The starting design is a 118-residue nanobody (VHH) directed at a Rap1a immunity protein domain-containing protein from an unclassified Acinetobacter. It sits against a largely helical face of the target, which it engages through its CDR2 and CDR3 loops. All structures and binding changes described here are computational predictions, not measurements.

Target sequence, which may be one domain of the protein: MKIKLLFSSSFLLAIYSTIAFASDVEDIKPILSNNIHQRTLDERCDGHASYVMKLLKNRYNGESIAEQIELADEWSDPVYRDEIKRILSGFIYTLPIEHLESEIKYQALHTYIAAYRNCITRYS

Starting nanobody: QVQLQESGGGLVQAGGSLRLSCAASAAIDDNYILGWYRQAPGKERAAAAAAYPGDRTTAADSVKGRFTISRDNAKNTVYLQMNSLKPEDTAVYYCAARDIFDGGYRYWGQGTQVTVSS

Modelled complex:
């Protein structure tokens, strides 16, 4: 049985059931576009940050770092695979496990913001 | 479900200003990406401005410096301040919101017409 979060099941179900489990960041698009290759830096970094937040969700669902490293190998870009592995070991799995809904929500939001800002800084 | 309702559109002379409002039916917390999109006649809907978690806002190059997105969480309302309007800003403007926890789903308003006369 995977470790479960302690509080509002509606909130946790919304996070886990509505956050796509797709391995492809392209499935999480914040802006409608007919030309995916013309997406802005902000759109690309939103996709990346959403994926990093999915890694945190997977940890709360009981996935080990080893299991998530294996899933990261599904990315075809070897540079991105290595980046995801560094994020898993250096960030996601270093975070404390929270038990209060407000703390979990804050941690998830902060995870998104940190990943988004790092992406913007790196590629701007 | 979040329902979005735009208001504040209308007819304005070039060089003028308008402020669009978008009222949300539920709390719009800091975890929402908020946006204004526009669709000009014969064109695809395109982003005009967006507000991301962590206080970053963006604007399309064509409106940068003229359009400013903001939010008032106490009123569950997002705004678009449009200054120095040009005829090419004529479009239907749509409010959009996405909860970053909600797997890519986006809520849309029904749109408000903005017409800029020369």

Residues are numbered sequentially along each chain, not by an antibody scheme. In the binder's CDR2, Tyr52 lies against target Asp42, Asp46 and Tyr116, Pro53 rests on target Tyr112 and Ile113, and the Gly54 backbone hydrogen-bonds to target Arg117. Binder Arg56 forms a salt bridge with target Asp42 and runs along target Tyr116 and Ile120, while binder Thr58 also meets Asp42. In CDR3, Arg98 pairs with target Asp46, Ile100 contacts target Met53 and Tyr112, and Phe101 sits among target Met53, Lys105 and Ala108. Every replacement is made in the binder, on the current lead, which at first is the starting design.

Where Phe101→Asp and Gly104→Phe are made, the binder's predicted affinity drops sharply. The model cannot place this design reliably. Aspartate puts a short, charged side chain where a ring covered target Met53 and Ala108, probably a poor match for that nonpolar surface. Binder Gly104 has no consistent target contact, but a bulky residue there could also distort CDR3.

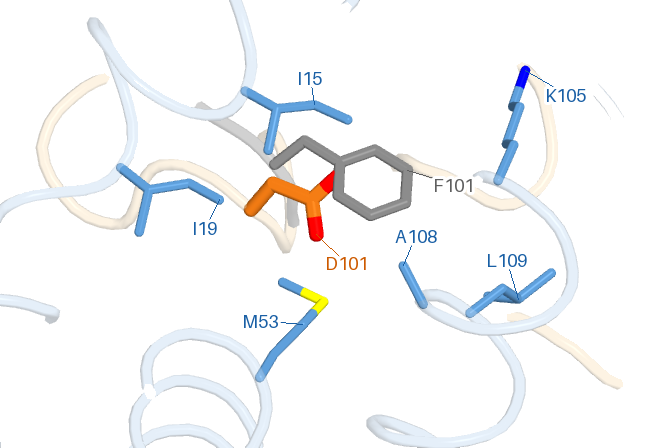
Phe101→Asp laid onto the earlier pose, with the old side chain in gray, the new one in orange, and target residues including Met53, Lys105 and Ala108 in blue. Here and below, any dashes link polar atoms that lie close in one sampled model; the text follows the consensus of the predictions, so the two can differ.

The design carrying Gly54→Ala and Ile100→Val is predicted to underperform the current lead in binding the target. No dependable pose emerges. Alanine may restrict the backbone that bonds to target Arg117, while valine, one carbon smaller than isoleucine, may reach target Met53 and Tyr112 less well. The two effects cannot be separated.

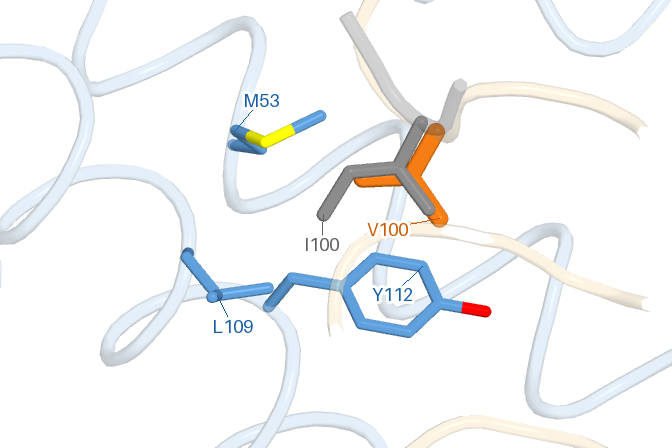
Ile100→Val with target Met53, Leu109 and Tyr112.

By the model's reckoning, the design with Arg56→Phe and Tyr105→Asn is a much weaker binder than the current lead. Phenylalanine cannot keep the salt bridge to target Asp42, although it could in principle still lie on target Tyr116 and Ile120. Binder Tyr105 makes no stable contact to begin with. The new pose is uncertain, so the contacts do not establish which replacement is costly.

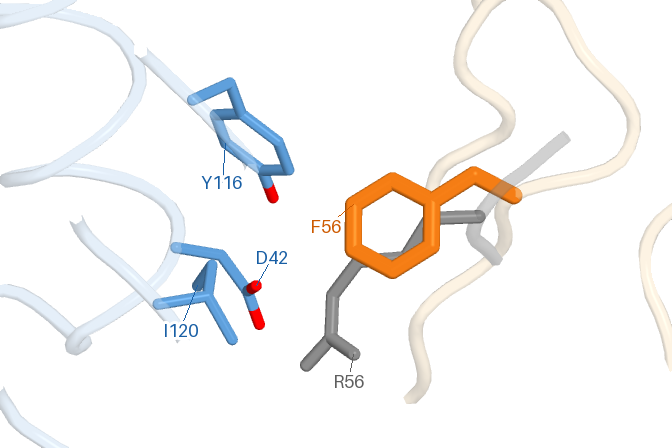
Arg56→Phe laid onto the earlier pose, with target Asp42, Tyr116 and Ile120.

The double replacement Ile33→Tyr and Gly103→Ala is computed to be strongly affinity-reducing. Binder Ile33, in CDR1, only grazes target Asp46 and Tyr112, and binder Gly103 has no regular partner, so lost contacts explain little. The design finds no convincing placement, perhaps because tyrosine crowds the interface or alanine constrains CDR3.

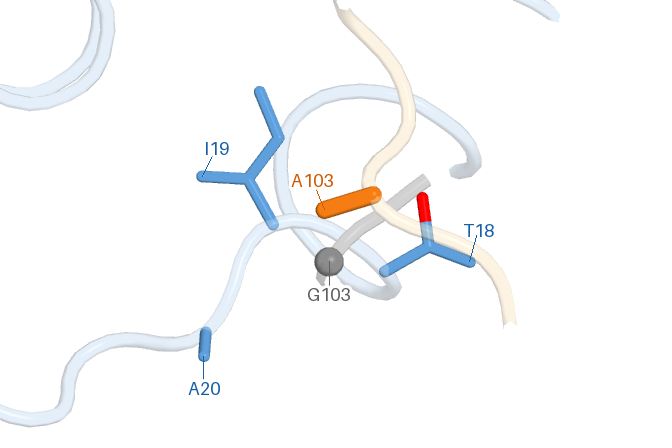
Gly103→Ala laid onto the earlier pose, with target Thr18, Ile19 and Ala20.

Modelled binding under Gly54→Ile and Phe101→Tyr is severely impaired, and the pose is again unresolved. This is a second loss involving a side chain at binder position 54, consistent with a loop that needs the small size or flexibility of glycine. The tyrosine hydroxyl may also be poorly accommodated near target Met53 and Ala108.

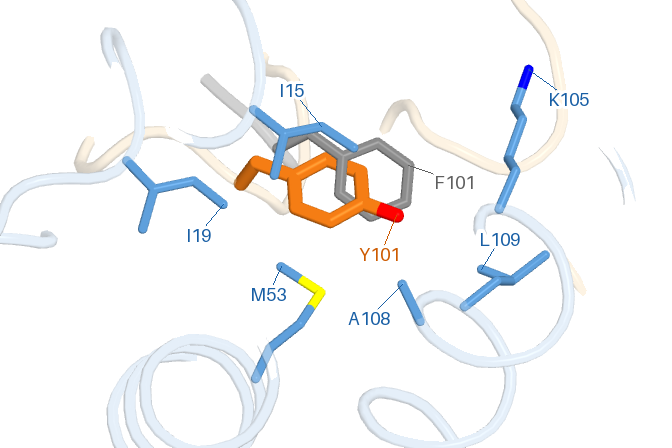
Phe101→Tyr laid onto the earlier pose, with target Met53, Lys105, Ala108 and Leu109.

Where Arg98→Tyr and Ile100→Val are made, expected affinity falls steeply, and no trustworthy pose remains. A neutral tyrosine cannot reproduce the salt bridge to target Asp46, and valine again shortens the side chain facing target Met53 and Tyr112. The loss exceeds that of the earlier Val100 design, which suggests, without proving, that the charge pair matters.

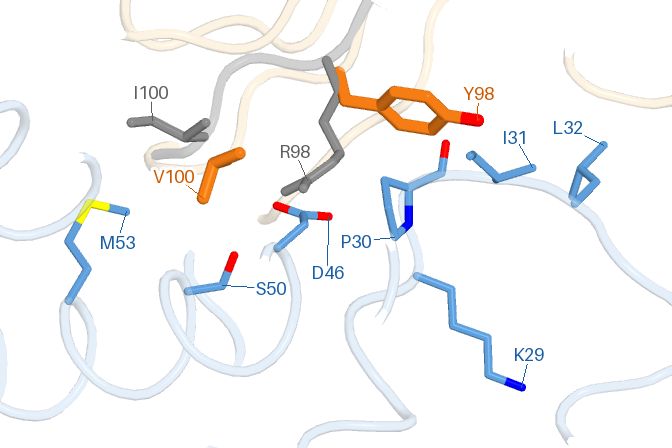
Arg98→Tyr and Ile100→Val laid onto the earlier pose, with target Leu32, Asp46, Ser50 and Met53.

The design carrying Arg56→Tyr and Phe101→Trp far outperforms the current lead in predicted binding and takes its place. Binder Tyr56 gives up the salt bridge to target Asp42 but stays against target Tyr116 and Ile120, so a positive charge appears dispensable here. Binder Trp101 retains target Ala108, exchanges target Met53 and Lys105 for Leu56, Lys57 and Ile104, and makes a backbone hydrogen bond with target Lys57. The larger indole plausibly covers more of this mostly aliphatic patch than a phenyl ring can.

The nanobody also shifts on the target. Its Ile100 leaves target Met53, but CDR1 engages: binder Asp30 and Asn31 meet target Leu109, and Asn31 hydrogen-bonds to the backbone of target Lys105. The gain may reflect this broader footprint and cannot be assigned to either replacement alone.

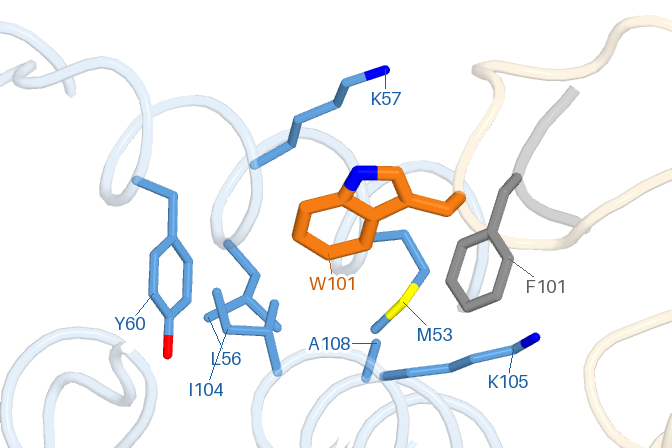
Phe101→Trp with target Met53, Leu56, Lys57, Tyr60, Ile104, Lys105 and Ala108.

By the model's reckoning, the design with Asn31→Asp and Asp55→Gly is a far weaker binder than the current lead. Binder Asn31 lies against target Lys105 and Leu109 and bonds to the lysine's backbone. Aspartate has a similar shape but lacks the amide hydrogen-bond donor, and its charge may be unwelcome beside a leucine. Binder Asp55 has no lasting contact, though glycine could loosen CDR2. The pose is too uncertain to confirm either explanation.

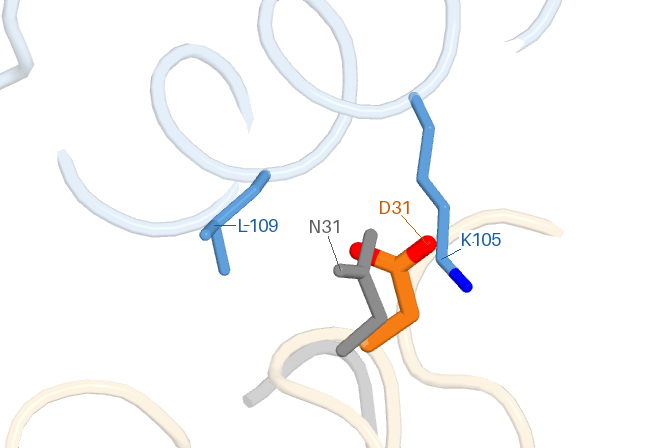
Asn31→Asp laid onto the earlier pose, with target Lys105 and Leu109.

The pair Tyr52→Ile and Pro53→Gly is classed by the model as affinity-reducing. In the current lead, Tyr52 hydrogen-bonds to target Asp42 and touches target Asp46 and Tyr116. Isoleucine keeps Tyr116 but trades the two acids for target Tyr112 and Ile113, as might be expected of a nonpolar side chain. Binder Gly53 merely brushes target Leu109, whereas the proline ring covers Leu109, Tyr112 and Ile113. Binder Asp30 and Asn31 also leave Leu109, and new contacts elsewhere, including binder Ile100 with target Met53, apparently do not compensate.

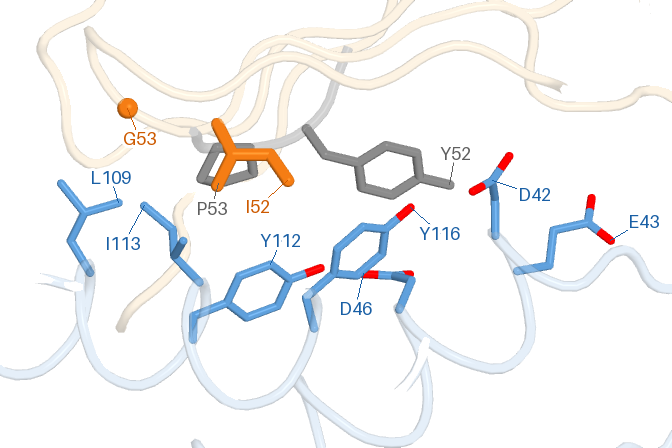
Tyr52→Ile and Pro53→Gly with target Asp42, Asp46, Leu109, Tyr112, Ile113 and Tyr116.

Computed binding under Ile33→Arg and Thr58→Ser is greatly impaired. Binder Arg33 gains a salt bridge to target Asp46 in place of isoleucine's contact with target Tyr112, while binder Ser58 preserves threonine's hydrogen bond to target Asp42. However, binder Asp30 and Asn31 lose target Leu109, and the bond to the target Lys105 backbone disappears. The long arginine may dislodge CDR1, at a cost greater than the new ion pair repays.

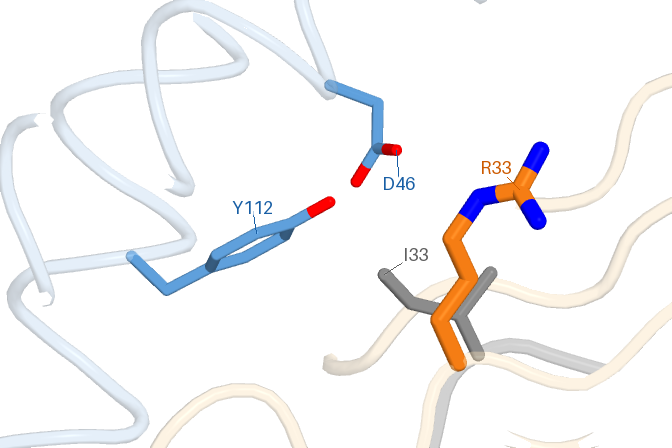
Ile33→Arg with target Asp46 and Tyr112.

Where Asp29→Leu and Tyr52→Val are made, predicted affinity declines sharply. In the current lead, Asp29 forms a salt bridge with target Lys105, whereas leucine finds no regular partner. Binder Val52 reaches only target Ile113, giving up tyrosine's contacts with target Asp42, Asp46 and Tyr116. The nanobody moves, its Asp30 now pairing with target Lys4, and its Asn31 loses both the backbone bond and target Leu109. Removing polar anchors from two loops at once probably unsettles the orientation.

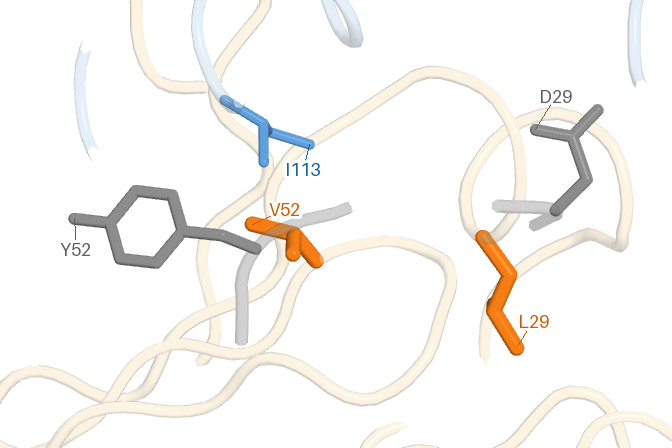
Tyr52→Val and Asp29→Leu, with the earlier binder laid onto the new pose and target Ile113 drawn.

The design carrying Thr58→Ser and Tyr105→Lys is predicted to bind better than the current lead, and both replacements are carried forward. Binder Ser58 stays against target Asp42, although neither it nor binder Tyr52 now hydrogen-bonds to that residue. The binder's new Lys105 makes no persistent contact. Elsewhere, binder Tyr56 moves from target Ile120 to Arg117, gaining a hydrogen bond, and binder Ile100 exchanges target Leu109 for Met53. These adjustments may contribute, but contacts at the replaced positions do not explain the gain.

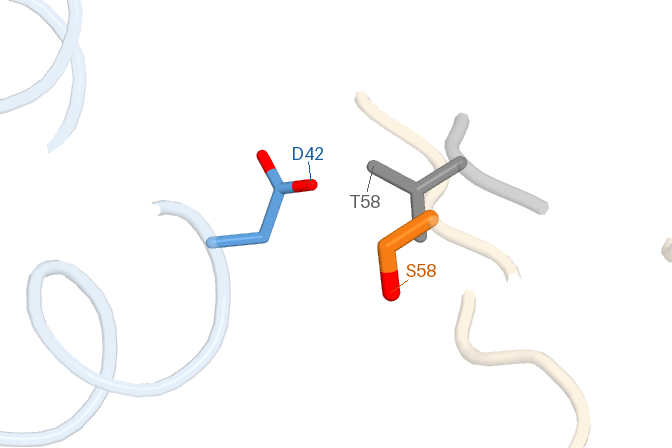
Thr58→Ser with target Asp42.

According to the model, the design with Gly54→Val and Trp101→Gln binds much more weakly than the current lead, and its placement is unreliable. Binder Trp101 spans target Leu56, Lys57, Tyr60, Ile104 and Ala108, a surface that a smaller, polar glutamine is unlikely to cover. Binder Gly54 now only skims target Ile113, but branched valine could strain the loop.

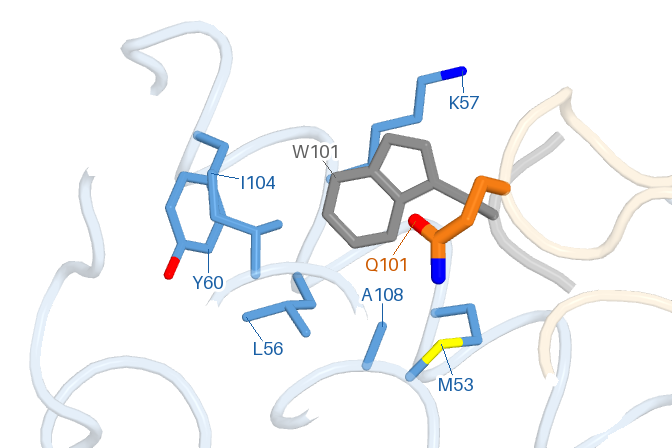
Trp101→Gln laid onto the earlier pose, with target Leu56, Lys57, Tyr60, Ile104 and Ala108.

The combination of Tyr52→Ile and Ser58→Asp is computed to be strongly affinity-reducing and yields no settled pose. It removes the ring lying on target Asp42, Asp46 and Tyr116, and puts a carboxylate where serine touches Asp42. Repulsion between the two acids may add to the cost of losing tyrosine.

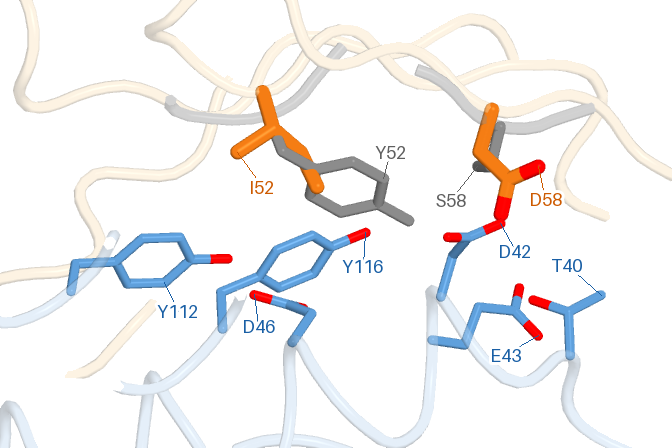
Tyr52→Ile and Ser58→Asp laid onto the earlier pose, with target Asp42, Glu43, Asp46 and Tyr116.

Predicted binding under Pro53→Val and Thr57→Glu is heavily impaired. Valine keeps none of proline's contacts with target Leu109, Tyr112 and Ile113, which suggests that ring shape matters beyond hydrophobicity. Binder Thr57 lightly touches target Asp42, whereas glutamate has no stable partner and may be repelled. The pose shifts, and CDR1 loses its salt bridge and hydrogen bond to target Lys105.

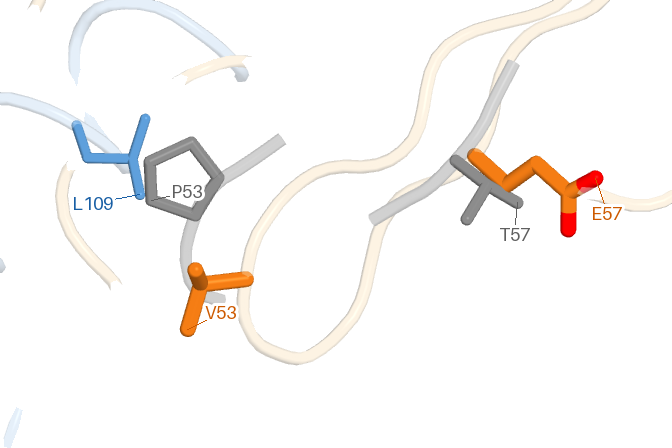
Pro53→Val and Thr57→Glu, with the earlier binder laid onto the new pose and target Leu109 drawn.

The best design overall carries Arg56→Tyr, Thr58→Ser, Phe101→Trp and Tyr105→Lys. It is predicted to bind far better than the starting nanobody, through a confidently modelled interface involving all three CDRs.

Final nanobody: QVQLQESGGGLVQAGGSLRLSCAASAAIDDNYILGWYRQAPGKERAAAAAAYPGDYTSAADSVKGRFTISRDNAKNTVYLQMNSLKPEDTAVYYCAARDIWDGGKRYWGQGTQVTVSS

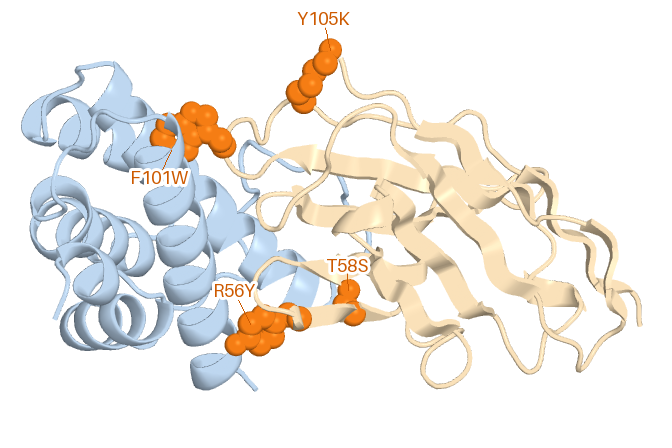
The whole final complex, with the target in pale blue, the binder in pale orange, and the side chains that differ from the start as orange spheres.

Because replacements come in pairs, preferences at single positions remain inferences. In CDR3, the predictions favor a large aromatic, Trp101, on the target patch of Leu56, Lys57, Tyr60, Ile104 and Ala108, supported by nonpolar Ile100 on target Met53 and Tyr112 and by positively charged Arg98 at target Asp46 and Ser50. In CDR2 they favor tyrosines at 52 and 56 against target Tyr116, the latter also bonding to target Arg117, with Pro53 on target Leu109, Tyr112 and Ile113 and a small, neutral residue at 58. In CDR1 they favor acidic Asp29 and the Asn31 amide for target Lys105, and aliphatic Ile33 for target Tyr112. They disfavor designs with small polar residues at binder position 101, aliphatic residues at 52, a side chain at 54, larger residues at 33, or new acids at 31, 57 or 58.